Designing a minibinder against YbeY

How does a small protein hold on to a surface where acidic side chains, which favor water, lie among greasy ones, which favor burial? It has to cover the nonpolar patches without stranding the nearby charges. That is the problem posed by this site on the endoribonuclease YbeY from Bacillota.

The target sequence is: MIYIDNRQNSITVDENLQNTIREVIDYALKEEGMKISYEVSVIFVDNETIREINRENREVDKVTDVLSFPMLEYGEGKVFKDIYEECDFEDEYFDEGNLVLGDIALSLERAEEQSKEYGHSFLREAAYLTVHSVLHLMGYDHMVDEDKIKMRKREEEILSHFDINR

The starting binder, a minibinder of 71 residues, is: QVRSFRVLRIALPGPVRLDARVEDLAGRLRDGIFRVPVDEEKYKTAAAKRRYARQFARAHRDEYVRAILDQ

Structure prediction before any mutation:
Amino acid sequence: MIYIDNRQNSITVDENLQNTIREVIDYALKEEGMKISYEVSVIFVDNETIREINRENREVDKVTDVLSFPMLEYGEGKVFKDIYEECDFEDEYFDEGNLVLGDIALSLERAEEQSKEYGHSFLREAAYLTVHSVLHLMGYDHMVDEDKIKMRKREEEILSHFDINR
Amino acid sequence: QVRSFRVLRIALPGPVRLDARVEDLAGRLRDGIFRVPVDEEKYKTAAAKRRYARQFARAHRDEYVRAILDQ
């Protein structure tokens, strides 16, 4: 189950965007070893709102593009496939029969700005940020060079499945 | 009475907060943000606190629904 909540008016949210986000999330999760029913919540926000969320959660008052809030714990350098692929989860991890993986806050305003800066379509940038967020929910990290390279490789592999390269 | 109650996200760090949504019987969406009391000696990781907050919201569903509708 993928919930999308639009909380911004700066960028038009159409069916193509919403369907792309859902398809990207589902594909990325399955590629990362998700075999059971899951829940992910996505909130579309503007720059002001994501700055506020970032300040509240990271004690840093600046605009960012996407924030991820995972429900699962990972060991250092470990991802979902390493730990949870064959796991029997306790009932506390579920809501209405779905494994709750976490939440994503995505600034569509920032995504549009970045698409112009990088020379990509808005849809391509939104899809990239979505993959990036899902990998964080699945335990990927980019704080050390080895983990950053691993994460970037997976992002590129996942995105290559979707014919949205411009 | 409502059509649905859903937890949208759990905000951390600092005081644990949940962002929840109610769909009323007319299909209107209403949101609320609430502090969740979390025993930080028992729930030491961000993920554990989020899981507890969702369970707490489920256990206190009627109170949250009433609070949102009264806004």

All structures here, and all judgments of whether binding rises, falls or holds, are computed rather than measured. Each round makes substitutions in the best binder so far, called the reference, and is compared with it.

What is the verdict on P to G at position 15: tighter, looser or the same binding? Much tighter, by prediction, and this becomes the reference. Neither residue, in the binder's second strand, keeps steady contact with the target, but the binder shifts. Its L8 settles onto target I43 and F69, and its R6 onto target D5. Binder R9 leaves target I53, while binder D19 and R54 lose salt bridges to target R7 and D103, respectively. Glycine's flexible backbone may permit a fit that proline's ring prevents.

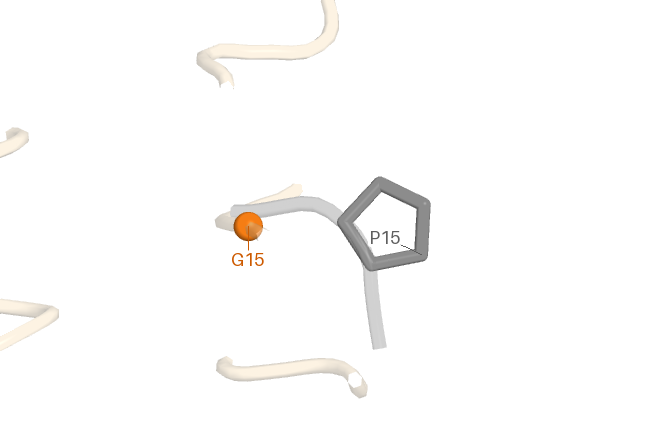
P to G at position 15, with the old residue gray and the new orange; target residues, blue in close-ups, are too distant to appear here. Here and below, any dashes link polar atoms that lie close in one sampled model; the description keeps to bonds found in a majority of the models.

How would you describe the impact of L to I at position 12 with A to P at position 46? Positive, the prediction says, and both are carried forward. In the first strand, I12 rests on target E56 as leucine did; position 46, in the first helix, has no lasting target contact either way. Binder R6 trades packing on target D5 for a hydrogen bond to target S41, and binder A11 gains a backbone hydrogen bond to target N57. The strand may sit better, though neither substitution can be credited alone.

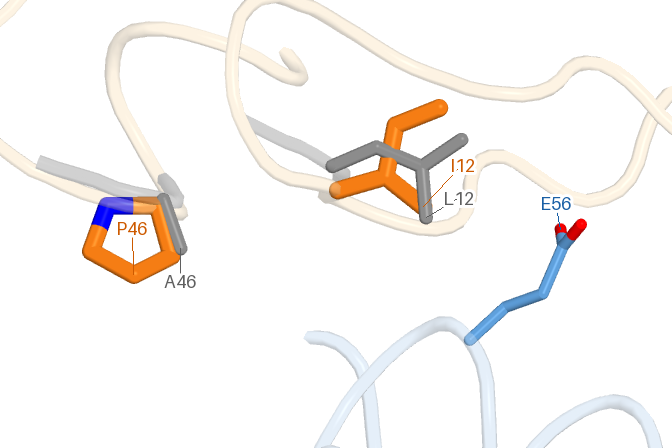
L to I at position 12 and A to P at position 46, with target E56.

Would the binder bind better or worse after A to Y at position 47? Worse, as modelled, so alanine stays. This helix residue nestles against target M71, L72 and E73. Tyrosine keeps M71 and E73 but loses L72, and binder R51 stops packing on target M71. The ring is probably too bulky for the helix to lie so snugly against this target loop.

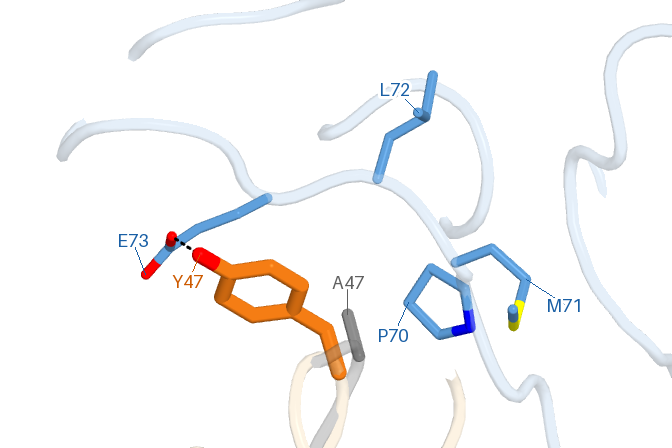
A to Y at position 47, with target P70, M71, L72 and E73.

Does L to F at position 8, with R to K at position 21, cost or gain us anything? No, predicted binding holds about level, and the reference is kept. Phenylalanine retains leucine's contacts with target I43, F69 and D103 and also reaches I104 and A105. Binder R21 packs on target R7 and hydrogen-bonds to the backbone of target N6; lysine instead forms a salt bridge with target D5, still close to R7's like charge. The added contacts bring no clear net gain, though one substitution could be masking the other.

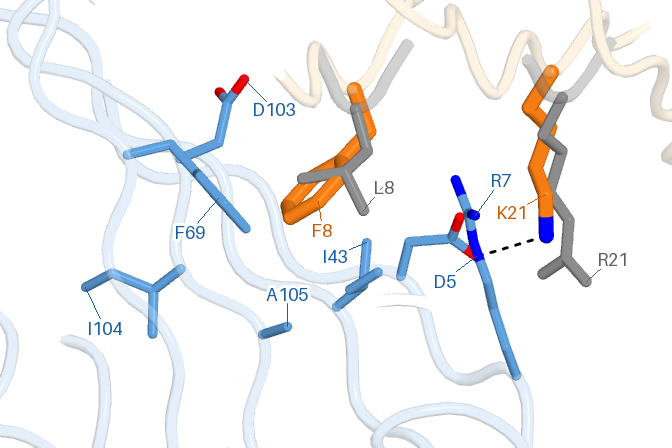
L to F at position 8 and R to K at position 21, with target D5, R7, I43, F69 and D103 to A105.

Is binding tighter, looser or the same with D to T at position 19 and R to P at position 51? Far looser, by prediction, and both are dropped. In the reference, binder D19 makes a backbone hydrogen bond with target R7. Binder R51 bonds to the backbone of target M71, lies against M71 and Y93, and pairs with E73. The variant cannot be placed reliably, so its contacts are unknown. Proline would remove arginine's reach and could disrupt the helix, but threonine may share the blame.

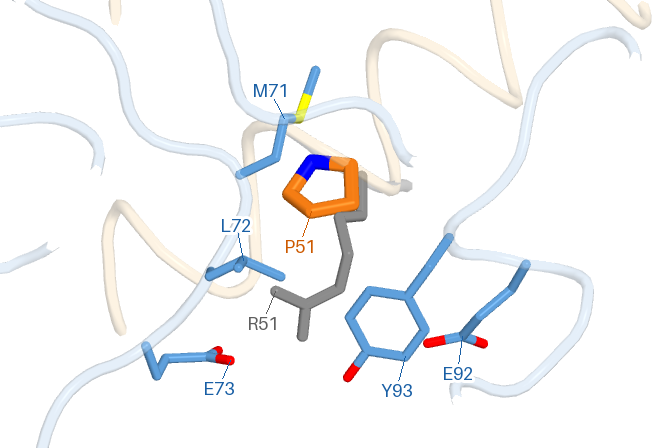
R to P at position 51, overlaid on the earlier design's pose, with target M71, L72, E73, E92 and Y93.

What impact does Q to F at position 55 have on binding? Negative, according to the computation, so glutamine remains. Binder Q55, in the helix, only grazes target E92. Phenylalanine presses against it, but binder A11 loses its backbone hydrogen bond to target N57. A nonpolar ring is a poor partner for a carboxylate, and accommodating it may unsettle the first strand.

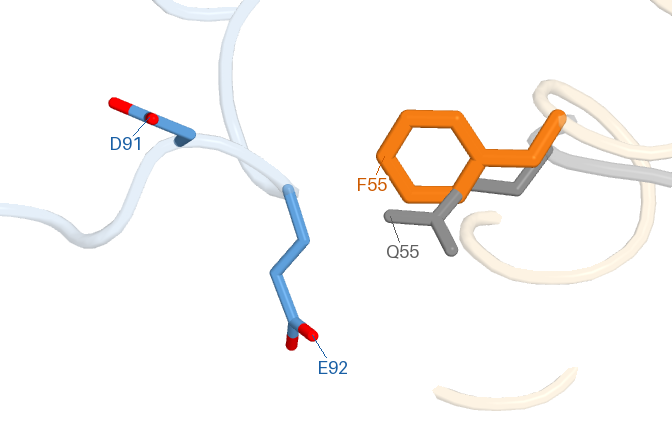
Q to F at position 55, with target D91 and E92.

Would the binder do better or worse after A to V at position 11 and A to L at position 47? Much worse in the prediction, and neither is kept. Binder A11's backbone hydrogen bond to target N57 gives way to valine's faint contact with E56 and N57. Leucine touches target M71, L72 and E73 just as alanine does. Elsewhere, binder R9 loses its backbone bond to target D103, binder I10 leaves target F69, and binder R35 loses its salt bridge to target E56. Added bulk at either position may lever the binder's strands away.

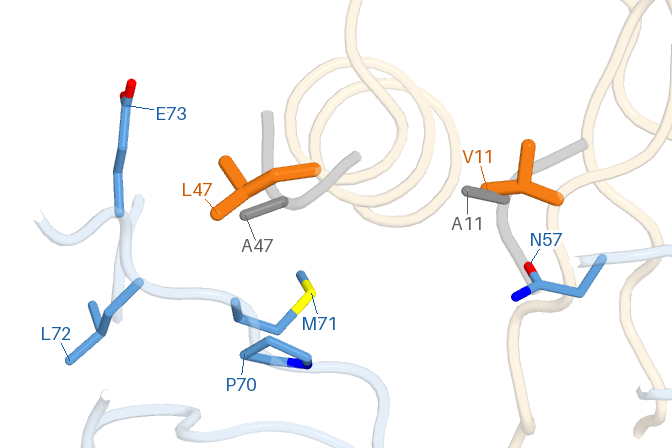
A to L at position 47 and A to V at position 11, with target N57 and P70 to E73.

Is there any cost or gain from P to N at position 13 with R to K at position 51? A heavy cost in predicted binding, so the reference stands. Binder P13, in a loop, only brushes target E56 and E59, whereas binder R51 engages target M71, E73 and Y93. No trustworthy arrangement of the new complex emerges. Lysine keeps the charge but lacks arginine's flat, hydrogen-bonding head, which may matter here; a loosened loop is another possible cause.

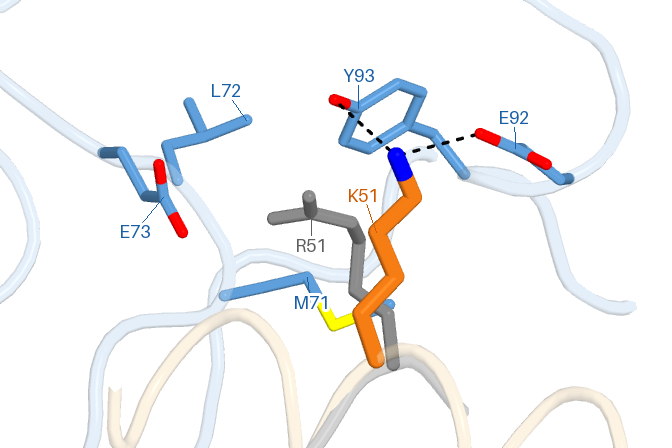
R to K at position 51, with target M71, L72, E73, E92 and Y93.

What is the verdict on I to L at position 10 with T to S at position 45? Looser, as computed, and both are set aside. Binder I10 lies against target I53, N57 and F69, and leucine loses N57. Serine preserves threonine's hydrogen bond and packing with target E73. Binder R6 also loses its hydrogen bond to target S41. The contacts point toward the altered branching at position 10, without isolating it.

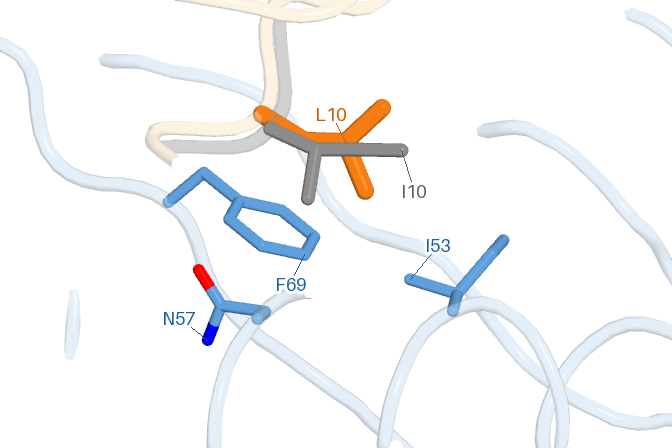
I to L at position 10, with target I53, N57 and F69.

How would you describe the effect of R to P at position 9 with R to Q at position 50? Positive, by prediction, and this is the new reference. Proline stays against target M71 but gives up arginine's backbone hydrogen bond and salt bridge to target D103. Glutamine keeps the bond to target P70's backbone and the contact with M71, while shedding packing on F69 and P70. Binder R54 moves from target M71 and the E92 backbone into salt bridges with E39 and D95. Those pairings, or a stiffer backbone at position 9, may outweigh the losses.

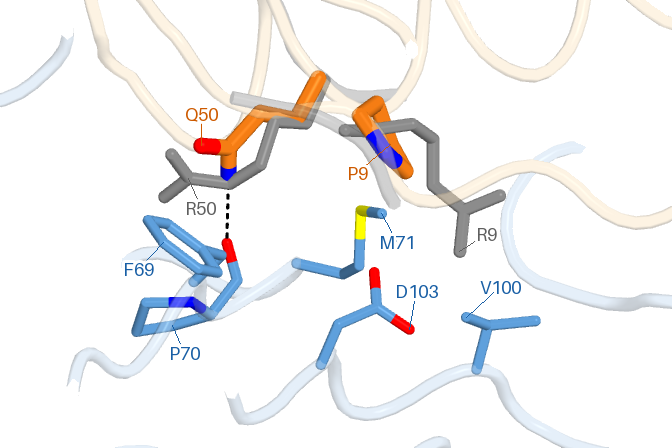
R to Q at position 50 and R to P at position 9, with target F69, P70, M71, V100 and D103.

Would the binder bind better or worse after L to N at position 8? Far worse, the modelling suggests, so leucine stays. Binder L8 covers target I43, F69 and D103. Asparagine still touches I43 and D103, even hydrogen-bonding to the latter, but loses F69. A polar amide seems a poor cover for this greasy patch, consistent with phenylalanine being tolerated in an earlier paired substitution.

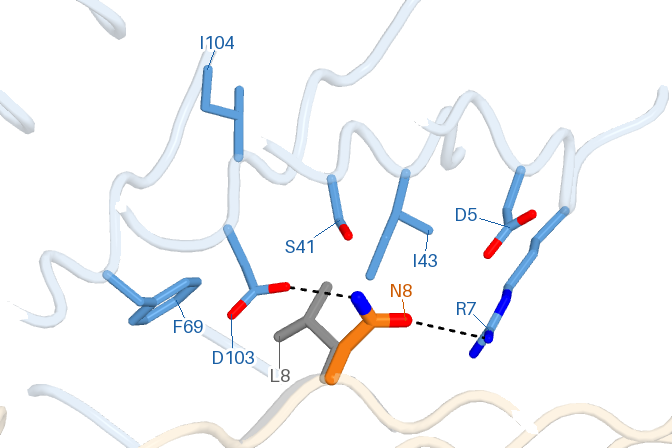
L to N at position 8, with target residues including I43, F69 and D103.

Does R to Y at position 54 cost or gain us anything? No, computed binding is about the same, and the reference keeps arginine. Binder R54 forms salt bridges with target E39 and D95 and leans on V100. Tyrosine hydrogen-bonds to D95 and packs against M71, D95 and V100, while binder Q50 and R51 stop packing on target M71. Packing and a neutral hydrogen bond apparently make up for the lost charge.

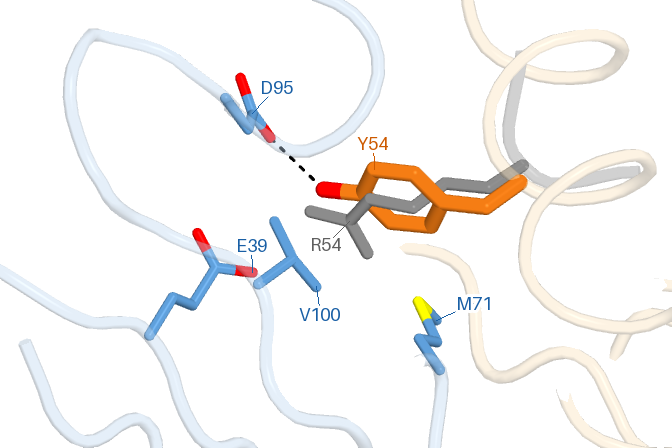
R to Y at position 54, with target E39, M71, D95 and V100.

Tighter, looser or the same after R to W at position 17? Much looser, by prediction, and the substitution is discarded. From the second strand, binder R17 forms salt bridges with E52 and E56 on a target helix. Tryptophan merely rests on E56, and a new salt bridge between binder D19 and target R7 does not rescue the design. These glutamates appear to need a positive partner more than a large surface.

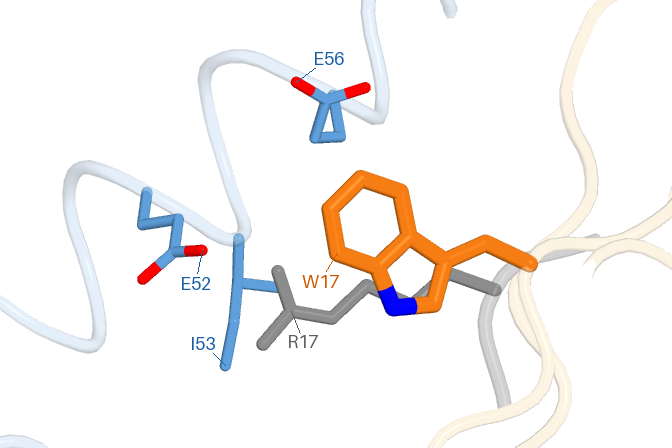
R to W at position 17, with target E52, I53 and E56.

What is the impact of R to E at position 35? Negative, as modelled, so arginine is retained. Binder R35, in the third strand, pairs with target E56, whereas glutamate finds no steady partner. Binder R21 also loses its hydrogen bond to target N6's backbone. Reversing the charge probably turns attraction to the acidic helix into repulsion.

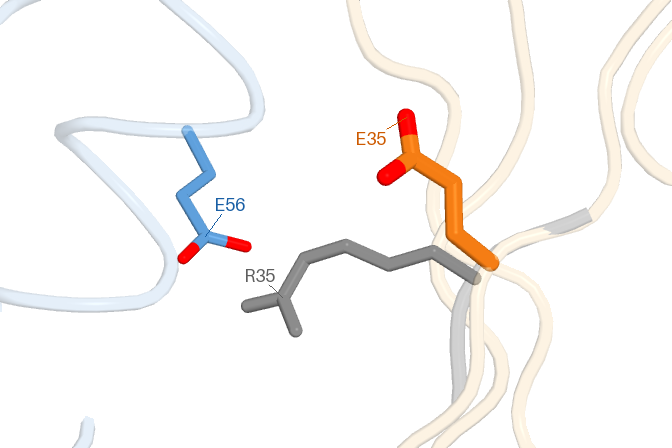
R to E at position 35, with target E56.

Would binding be better or worse after I to L at position 10 with Q to S at position 55? Far worse is the prediction, and the reference is unchanged. Leucine again keeps target I53 and F69 but loses N57. Binder Q55 by now hydrogen-bonds to target E92's backbone, which the shorter serine does not reach. Binder L8 also slips off target F69, and binder R51 stops packing on target M71. Suspicion of leucine at position 10 grows, although it has not been tried alone.

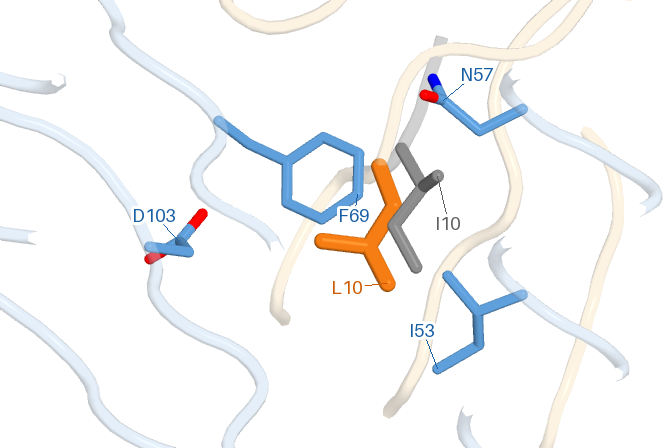
I to L at position 10, with target I53, N57, F69 and D103.

Do we lose or gain anything from T to Y at position 45 with Q to Y at position 50? We lose a great deal of predicted binding, and neither is adopted. Binder Y45 still touches target E73 but lacks threonine's hydrogen bond to it. Binder Y50 lies on target F69 and M71 but lacks glutamine's bond to the P70 backbone. Aromatic packing seems a poor exchange for these bonds, though each substitution's share is unknown.

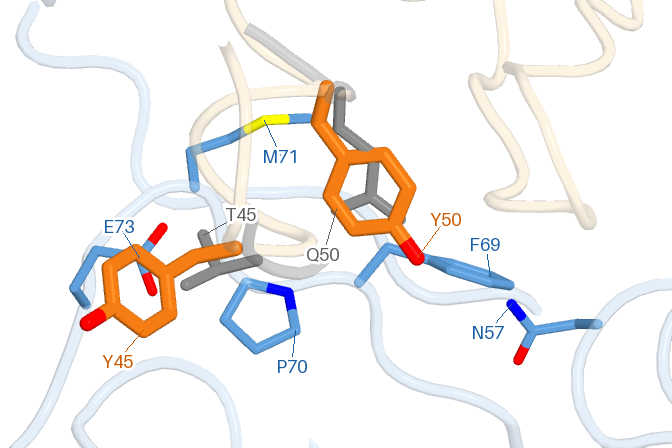
Q to Y at position 50 and T to Y at position 45, with target N57, F69, P70, M71 and E73.

The best design overall combines R to P at position 9, L to I at position 12, P to G at position 15, A to P at position 46 and R to Q at position 50. It is predicted to bind far better than the start, with a confidently modelled interface.

Its sequence is: QVRSFRVLPIAIPGGVRLDARVEDLAGRLRDGIFRVPVDEEKYKTPAAKQRYARQFARAHRDEYVRAILDQ

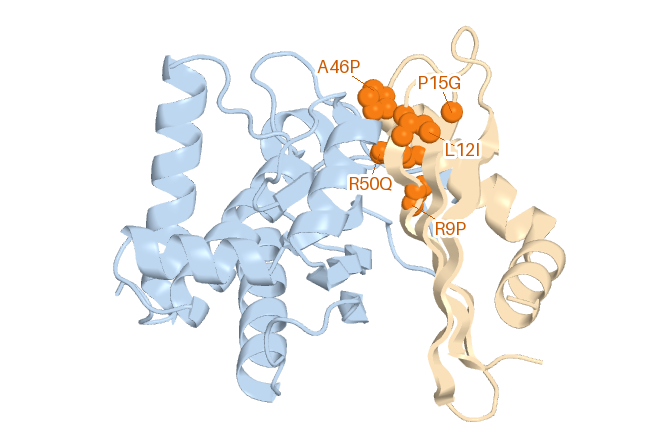
The whole final complex, with the target pale blue, the binder pale orange and side chains that differ from the start as orange spheres.

So what does this target want from a binder? Along the binder's strands, the predictions favor nonpolar L8 and I10 over target I43, I53 and F69, a small A11 whose backbone bonds to target N57, and positive R17 and R35 facing the acidic helix that carries target E52 and E56. They strongly favor glycine over proline at position 15, even without direct contact.

In and beside the binder's helix, they favor a small A47 and hydrogen bonds from T45, Q50 and R51 to the target stretch from P70 to E73, with Q55 reaching target E92. Position 54 accepts arginine or tyrosine. They disfavor a polar amide at position 8, bulk at 47, phenylalanine at 55, and removing the charge at 17 or reversing it at 35. The preferences at 10, 11, 45, 50 and 51 are less certain, because they rest on paired substitutions.